# Designing a minibinder for a hydrogenase maturation protease

The target is a hydrogenase maturation protease from the TACK group, or possibly one domain of it.

Target sequence: MRTLVLCVGNVMRSDDGFGLAVCDELRARGIEVIASGPDISEILDRLQGLDRLVLVDAVDFGGEPGSLIVRSMEELDTMEIRTSTHSLSPIQFLRLVRELTGYPREVLIVGVQPKDLGIGEGLSEEVRGSLESAVNAVLSALAPEGALR

Starting binder: DDEEFDELLRFLFYRLLGSDDEELFELFYEKYGEAFRELFRLLFEYFREDDDDDDDEDEEFIFRVIDKVIRWVFEREGIPIPPR

Backbone model:
């Protein structure tokens, strides 16, 4: 099972930096991750043949600030959820790519409810407090490969 | 607009196929046309919010993304792609 972790966000928009902070921690633990930023073309190349994509983002699902959601793309589609403040909706992009190419076979979203999306660096206390839980959720999503080493 | 997108998709499809097989394009369009339209709209909206006036660079990027996805649809469907 081939799985990739994609983190999206903007460190200059407060809690919108959450996905990138999770990726920094995963990278420090030796987990291969892709942070959005360099270009969409590279991301597309990595999606070809992929079984599961784990997307880490700030998601406005109406929960308490700092709370986490772990849902498939299909589950979020039925919930009318806004996935981020980015110009490009990563979930809709992934949905269209999968519809057209068949990949990735599965998309799992690990999302945090943001508190503050204003200009500025740093996570709110509520969102920062969820970093470890988000890292663990990502690691659990990778568990089918658990003997990898 | 819808008509301009259809002509763009047809152009890219024929260029990649290496011929103007209209029957094959119509089958492709019936299955994938709406998803490509939505993808184009999503990418176009993304660049519309940019204050950068370099429209040539933005259009080039969108064309590359669409072209790449068409190539993968060809691979998925078993449609041969001529050498580059």
């Amino acid at each position: 099972m081939r799985t990739l972790v994609l983190c999206v966000g903007n460190v200059m928009r407060s809690d919108d930096g959450f996905g990138l902070a999770v990726c920094d921690e995963l990278r420090a633990r030796g987990i291969e991750v892709i942070a959005s930023g360099p270009d969409i073309s590279e991301i597309l190349d990595r999606l070809q043949g992929l079984d599961r994509l784990v997307l880490v983002d700030a998601v406005d699902f109406g929960g308490e600030p700092g709370s986490l959601i772990v849902r498939s793309m299909e589950e979020l589609d039925t919930m009318e959820i806004r996935t981020s403040t980015h110009s490009l909706s990563p979930i809709q992009f992934l949905r269209l790519v999968r519809e057209l190419t068949g990949y990735p076979r599965e998309v799992l979203i690990v999302g945090v409810q943001p508190k503050d999306l204003g200009i500025g660096e740093g996570l709110s206390e509520e969102v920062r407090g969820s970093l470890e839980s988000a890292v663990n959720a990502v690691l659990s999503a990778l568990a089918p490969e658990g003997a990898l080493r | 607009d819808d008509e301009e997108f259809d002509e763009l998709l047809r152009f890219l499809f024929y260029r990649l196929l290496g011929s103007d097989d209209e029957e094959l394009f119509e089958l492709f369009y019936e299955k994938y046309g709406e998803a490509f339209r939505e993808l184009f709209r999503l990418l176009f909206e993304y660049f519309r919010e940019d204050d950068d006036d370099d429209d040539d660079e933005d259009e080039e990027f969108i064309f590359r993304v669409i072209d790449k996805v068409i190539r993968w649809v060809f691979e998925r469907e078993g449609i041969p792609i001529p050498p580059r």

All structures and binding effects described here are computed predictions, not measurements.

## The binder's second and third helices

How does glycine in place of Trp72, in the binder's third helix, affect the starting design? It is predicted to bind better and becomes the baseline, the design to beat. Tryptophan lay against the target's Leu44, Asp45, Gln48 and Thr101, while glycine only grazes the last two. The binder's Val65 now reaches Leu44, so removing the bulky ring may let the helix settle closer.

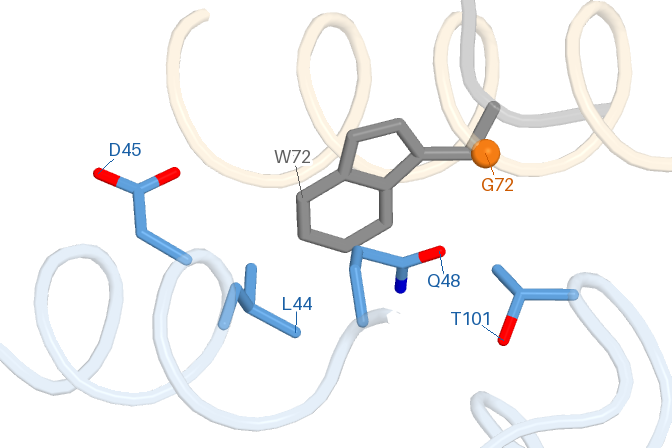
Glycine in place of Trp72 near the target's Leu44, Asp45, Gln48 and Thr101, with the old side chain gray, the new one orange and target residues blue. Dashes in these pictures mark polar contacts in a single prediction; the discussion ignores those that don't recur across predictions.

Does a variant with glutamine in place of Ala35, tyrosine in place of Leu39, glutamate in place of Arg64 and proline in place of Glu75 gain or lose affinity? Predicted affinity falls sharply, and no reliable binding pose emerges. Ala35 and Leu39 covered the target's Leu100, Phe93 and Leu96, while Arg64 paired with its Asp39. Crowding, charge reversal or a helix-breaking proline could each be responsible.

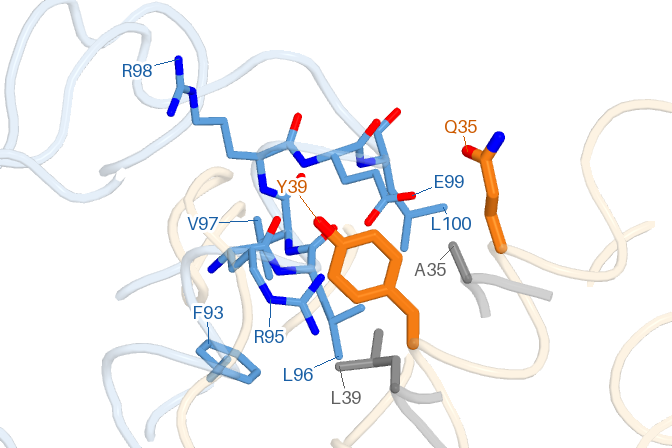
Tyrosine in place of Leu39 and glutamine in place of Ala35, laid onto the earlier pose near the target's Phe93, Leu96, Glu99 and Leu100.

Is a variant with tryptophan in place of Tyr46 and tyrosine in place of Arg76 a stronger binder than the baseline? No, it is predicted to be far weaker, with no dependable pose. Tyr46 rested on the target's Ser87 and Leu88, where a larger ring may not fit. Arg76 hydrogen-bonded to the backbone of the target's Glu99 and Leu100, which tyrosine is unlikely to reproduce.

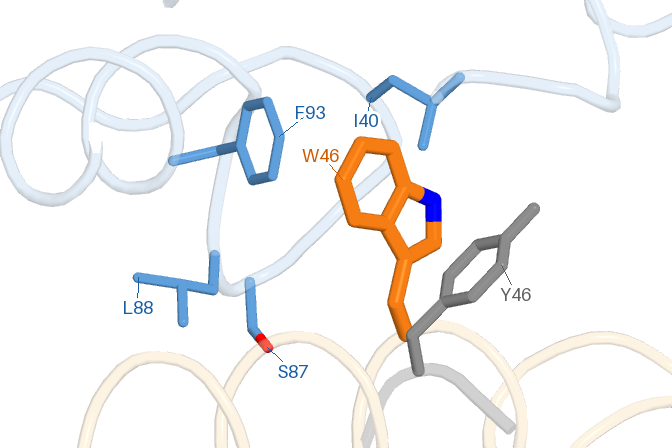
Tryptophan in place of Tyr46 near the target's Ile40, Ser87, Leu88 and Phe93.

What happens with leucine in place of both Phe28 and Phe36, arginine in place of Glu60 and glutamine in place of Phe63? The variant probably matches the baseline and is not kept. Only position 36 steadily touches the target, and leucine meets the target's Leu100 as phenylalanine did, suggesting that an aromatic ring is optional there.

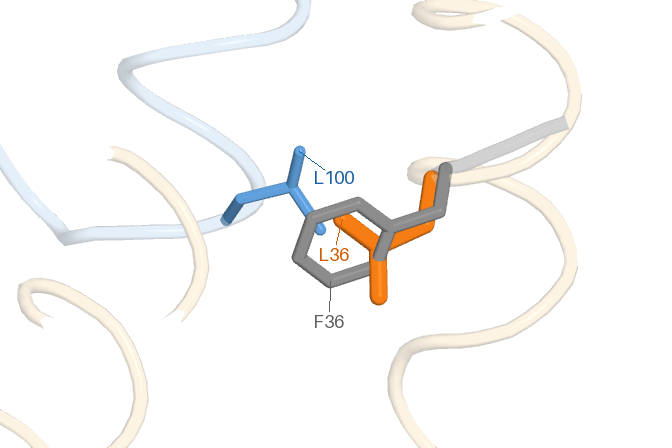
Leucine in place of Phe36 beside the target's Leu100.

Does lysine in place of Phe25, in the second helix, raise or lower affinity? It lowers predicted affinity greatly. Neither side chain steadily touches the target, and small shifts elsewhere, including a lost hydrogen bond from the binder's Arg64 to the target's Ser41, hardly explain the drop. Phenylalanine may support the binder's own fold.

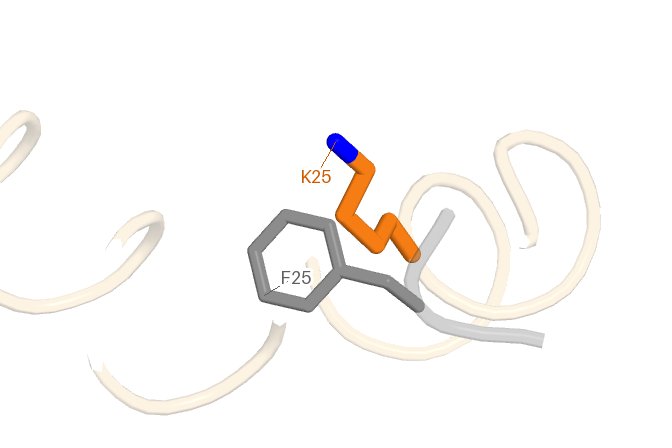
Lysine in place of Phe25, with no target residue close enough to draw.

Is binding stronger with aspartate in place of both Glu38 and Lys68, isoleucine in place of Leu43 and phenylalanine in place of Glu45? No, it is predicted to be weaker. Lys68 formed a salt bridge with the target's Asp45, whereas aspartate sets one negative charge beside another. Repulsion is a plausible cause, though the binder's Tyr46, Arg64 and Val65 also lose contacts.

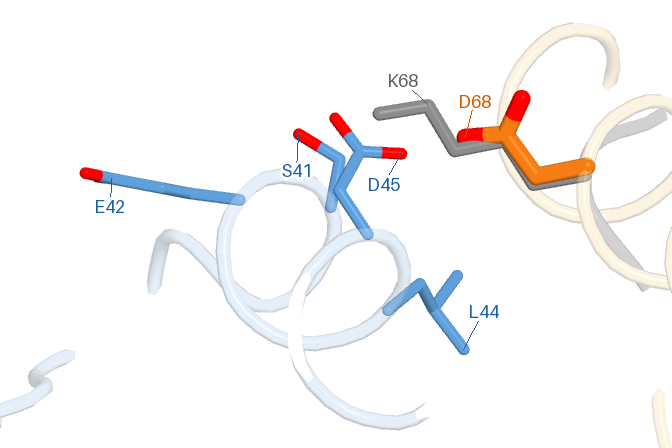
Aspartate in place of Lys68 near the target's Ser41, Glu42, Leu44 and Asp45.

How do glutamine in place of Phe63 and leucine in place of Val65 compare with the baseline? They are predicted to outperform it, and both are carried forward. Valine touched the target's Leu44 and Phe93; the longer leucine spans Ile40, Ser41 and Leu44, although the binder's Arg64 loses its polar contacts. Position 63 stays off the interface, so leucine's fit on this largely hydrophobic patch is the likelier, though untested, explanation.

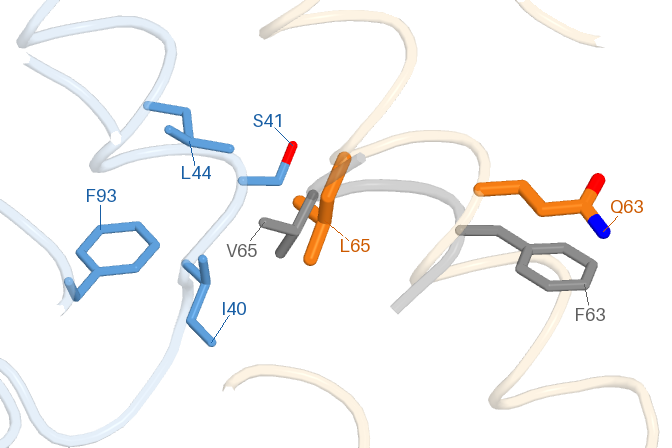
Leucine in place of Val65 and glutamine in place of Phe63, with the target's Ile40, Ser41, Leu44 and Phe93.

## Around the target's Phe93 and Leu88

Does the binder gain or lose affinity with tyrosine in place of Leu42, tryptophan in place of Leu43, histidine in place of Lys68 and asparagine in place of Arg76? It is predicted to lose a great deal, and its pose becomes uncertain. Larger rings replace leucines near the target's Phe93, while the side chains that bonded to its Asp45 and the Glu99–Leu100 backbone are gone. No single mutation can be blamed.

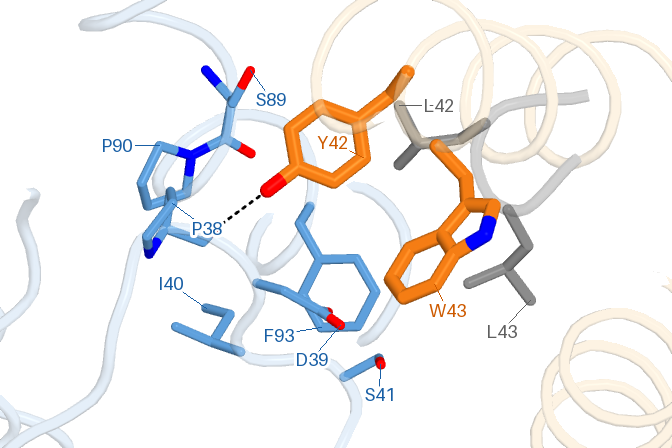
Tyrosine in place of Leu42 and tryptophan in place of Leu43 near the target's Ile40, Ser89, Pro90 and Phe93.

Is a variant with phenylalanine in place of Glu38, glutamate in place of Leu43, tyrosine in place of Phe47 and aspartate in place of Phe61 stronger? No, it is expected to be much weaker, and no convincing complex forms. Leu43 brushed the target's Ile40 and Phe93, and Phe61 lay against its Ser41. Charges at these formerly oily positions may disturb the interface or the fold.

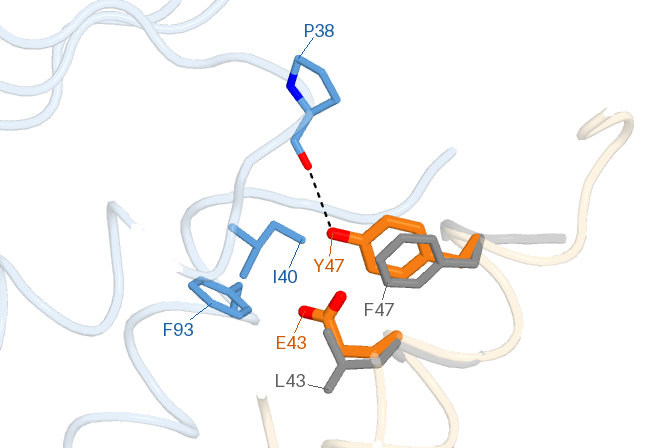
Tyrosine in place of Phe47 and glutamate in place of Leu43 near the target's Pro38, Ile40 and Phe93.

What is the effect of tryptophan in place of Phe40, tyrosine in place of Leu42, glutamine in place of Glu49 and serine in place of Asp54? The variant is predicted to beat the baseline and replaces it. Tyrosine keeps leucine's contacts with the target's Gln92 and Phe93, extends to Leu88 and hydrogen-bonds to the Ser89 backbone. Gln49 newly bonds to the target's Ser87 and touches Leu88, while positions 40 and 54 make no steady contact. A better grip on this target loop probably helps, though the mutations share the credit.

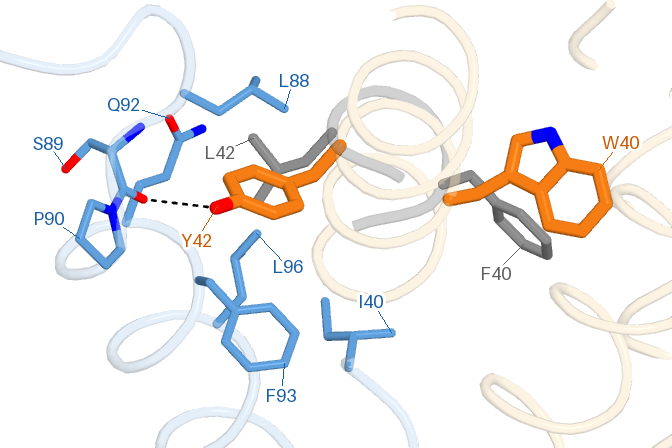
Tyrosine in place of Leu42 and tryptophan in place of Phe40, with the target's Leu88, Ser89, Gln92 and Phe93.

## The target's Asp45 side and the binder's outer positions

Do serine in place of Lys68 and tryptophan in place of Val73 add or remove affinity? They remove much of the predicted affinity. Serine is too short to retain lysine's bonds to the target's Ser41 and Asp45, and tryptophan loses valine's contact with its Leu100. The binder's Tyr42 also loses its backbone hydrogen bond, suggesting a wider shift.

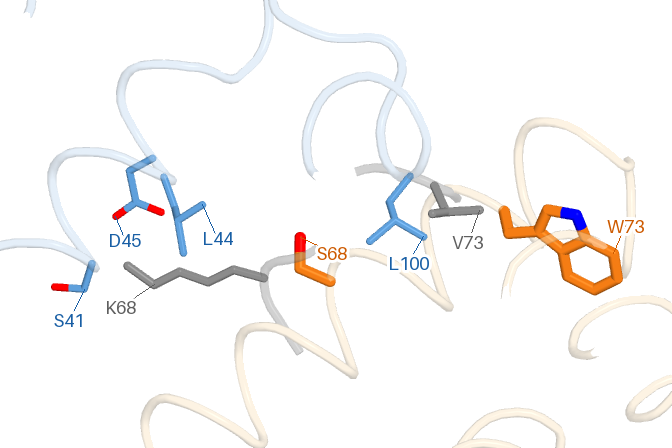
Serine in place of Lys68 and tryptophan in place of Val73 near the target's Ser41, Leu44, Asp45 and Leu100.

Does arginine in place of Phe11 make a stronger binder? No, predicted binding is equivalent, and the baseline stands. This first-helix position has no steady target contact either way. Unlike position 25, it appears to tolerate a positive charge.

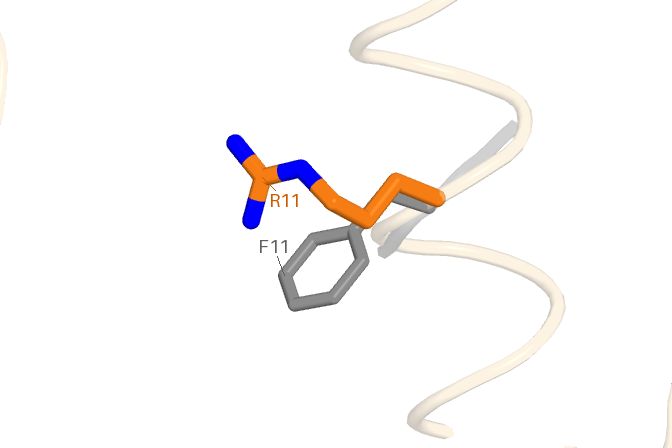
Arginine in place of Phe11, with no target residue near enough to show.

How does the binder fare with lysine in place of Leu65 and leucine in place of Lys68? It probably falls far short of the baseline. Lys65 keeps the target's Leu44 but loses Ile40 and Ser41, while Leu68 touches the target's Asp45 without being able to form a salt bridge. The swap seems to put each chemistry opposite an unsuitable partner.

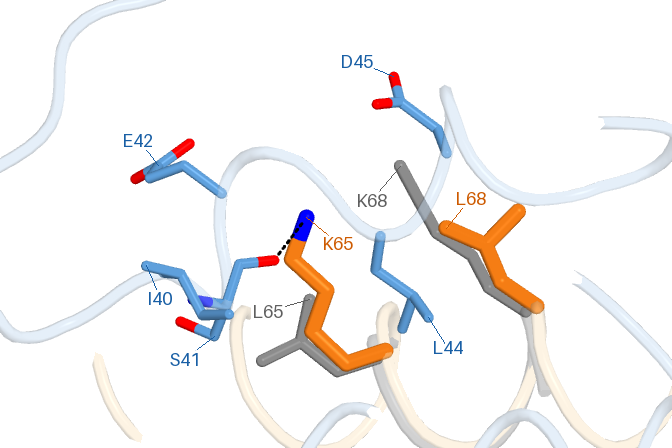
Lysine in place of Leu65 and leucine in place of Lys68 near the target's Ile40, Ser41, Leu44 and Asp45.

Is affinity gained or lost with arginine in place of Glu30, leucine in place of Phe36, alanine in place of Glu45 and glutamate in place of Asp55? Neither; predicted affinity is about the same, and the baseline stays. Leu36 still meets the target's Leu100, Ala45 still meets its Leu88, and the other two positions remain off the interface.

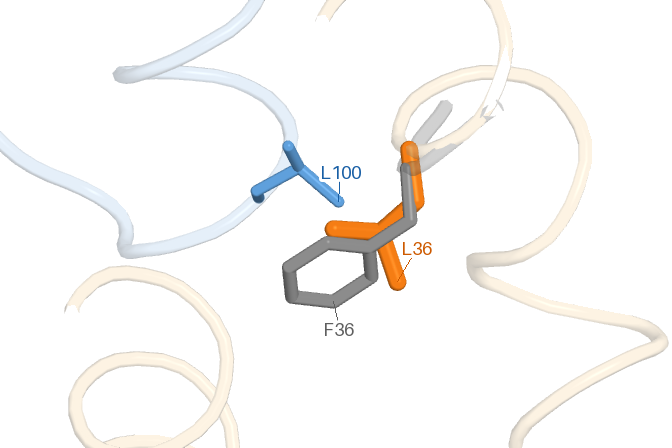
Leucine in place of Phe36 next to the target's Leu100.

## From the target's Leu100 to its Leu88 loop

Is a variant with leucine in place of Tyr42 and serine in place of Arg76 stronger? No, it is modelled as weaker. Leucine retains the target's Leu88, Gln92 and Phe93 but has no hydroxyl to bond with Ser89. Serine only skims the target's Leu100 and Thr101, losing arginine's backbone hydrogen bonds. Either loss could explain the decline.

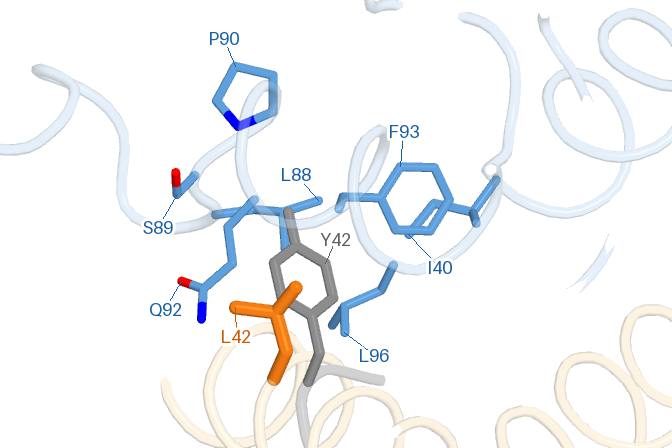
Leucine in place of Tyr42 near the target's Leu88, Ser89, Gln92 and Phe93.

What do glutamine in place of Leu39 and histidine in place of Glu75 do? They are predicted to weaken binding severely, leaving no trustworthy pose. Leu39 nestled among the target's Phe93, Leu96 and Leu100, where a polar amide would probably be costly to bury. Glu75's hydrogen bond to the target's Gln48 may matter too.

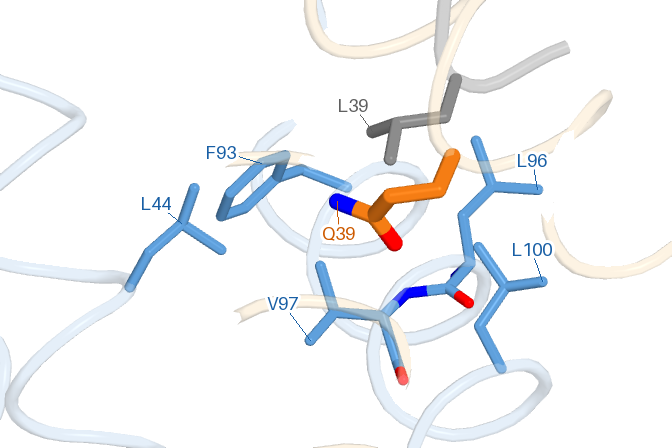
Glutamine in place of Leu39, laid onto the earlier pose near the target's Phe93, Leu96 and Leu100.

Does affinity rise or fall with tyrosine in place of Phe36 and valine in place of Leu39? Computed affinity falls steeply, again without a settled pose. Both original residues touched the target's Leu100. Valine may be too short to fill this hydrophobic patch, or tyrosine's hydroxyl may be unwelcome beside it.

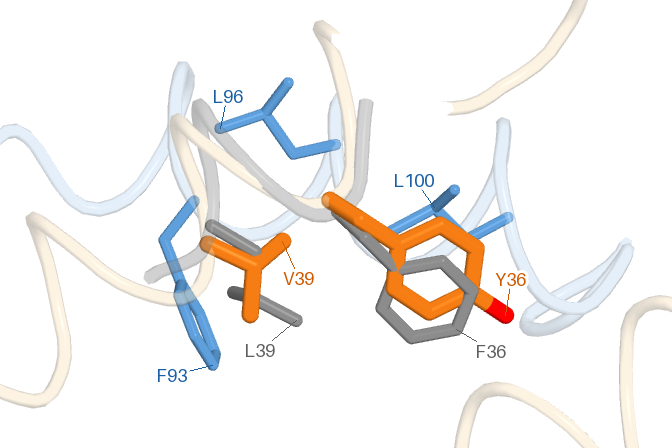
Valine in place of Leu39 and tyrosine in place of Phe36 near the target's Phe93, Leu96 and Leu100.

Is binding stronger with asparagine in place of Ala35, aspartate in place of Glu45, tyrosine in place of Leu65 and lysine in place of Glu75? No, it is predicted to be far weaker. Asn35 gains a hydrogen bond to the target's Glu99, but Tyr65 loses Ile40 and Ser41, Lys75 loses Gln48, and Asp45 of the binder scarcely reaches Leu88. The binder's Tyr42 also lets go of the target's Ser89, so the bulkier residue at 65 may be displacing the helices.

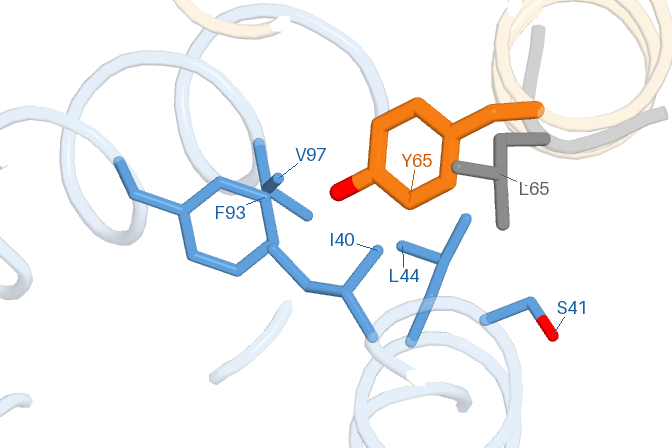
Tyrosine in place of Leu65 near the target's Ile40, Ser41, Leu44 and Phe93.

How does alanine in place of Glu45 alone compare with the baseline? It probably matches it and is not adopted. Alanine still touches the target's Leu88, so glutamate's charge appears unnecessary. The binder's Gln49 loses its bond to the target's Ser87 and Lys68 regains the target's Leu44, with no evident net effect.

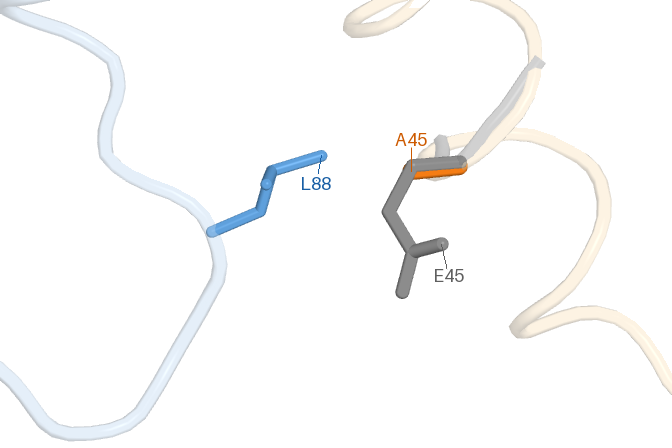
Alanine in place of Glu45 beside the target's Leu88.

## The complete interface

The best design carries Trp40, Tyr42, Gln49, Ser54, Gln63, Leu65 and Gly72. It is predicted to bind far better than the starting design, with a confidently modelled interface.

Final binder: DDEEFDELLRFLFYRLLGSDDEELFELFYEKYGEAFRELWRYLFEYFRQDDDDSDDEDEEFIQRLIDKVIRGVFEREGIPIPPR

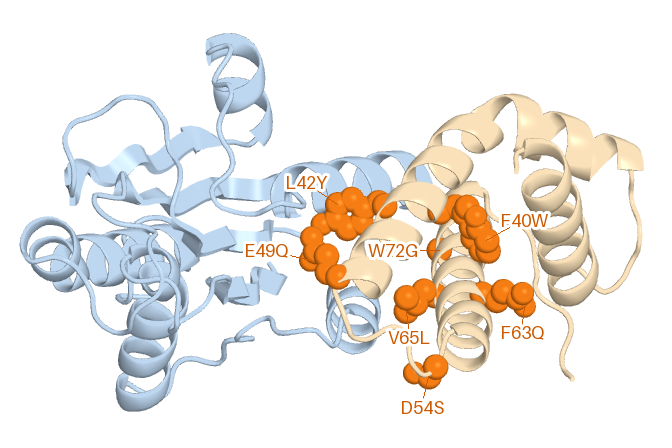
The final complex, with the target pale blue, the binder pale orange and side chains that differ from the start as orange spheres.

The predictions favor hydrophobic side chains of the right size against the target's Phe93, Leu96 and Leu100: leucine at binder position 39, supported by Ala35, Val69, Val73 and phenylalanine or leucine at 36. They also favor leucine at 65 against the target's Ile40 and Leu44, and glycine over tryptophan at 72.

Around that core, the favored binder has Tyr42, Tyr46 and Gln49 on the target's Ser87–Ser89 loop, Lys68 opposite its Asp45, and Arg76 bonding to its Glu99–Leu100 backbone. Most of these preferences are inferred from combined mutations.

The predictions argue against replacing the binder's Leu39, Lys68 or Arg76, putting charge or a large ring at 65, or introducing lysine at 25, even though that position makes no steady contact with the target.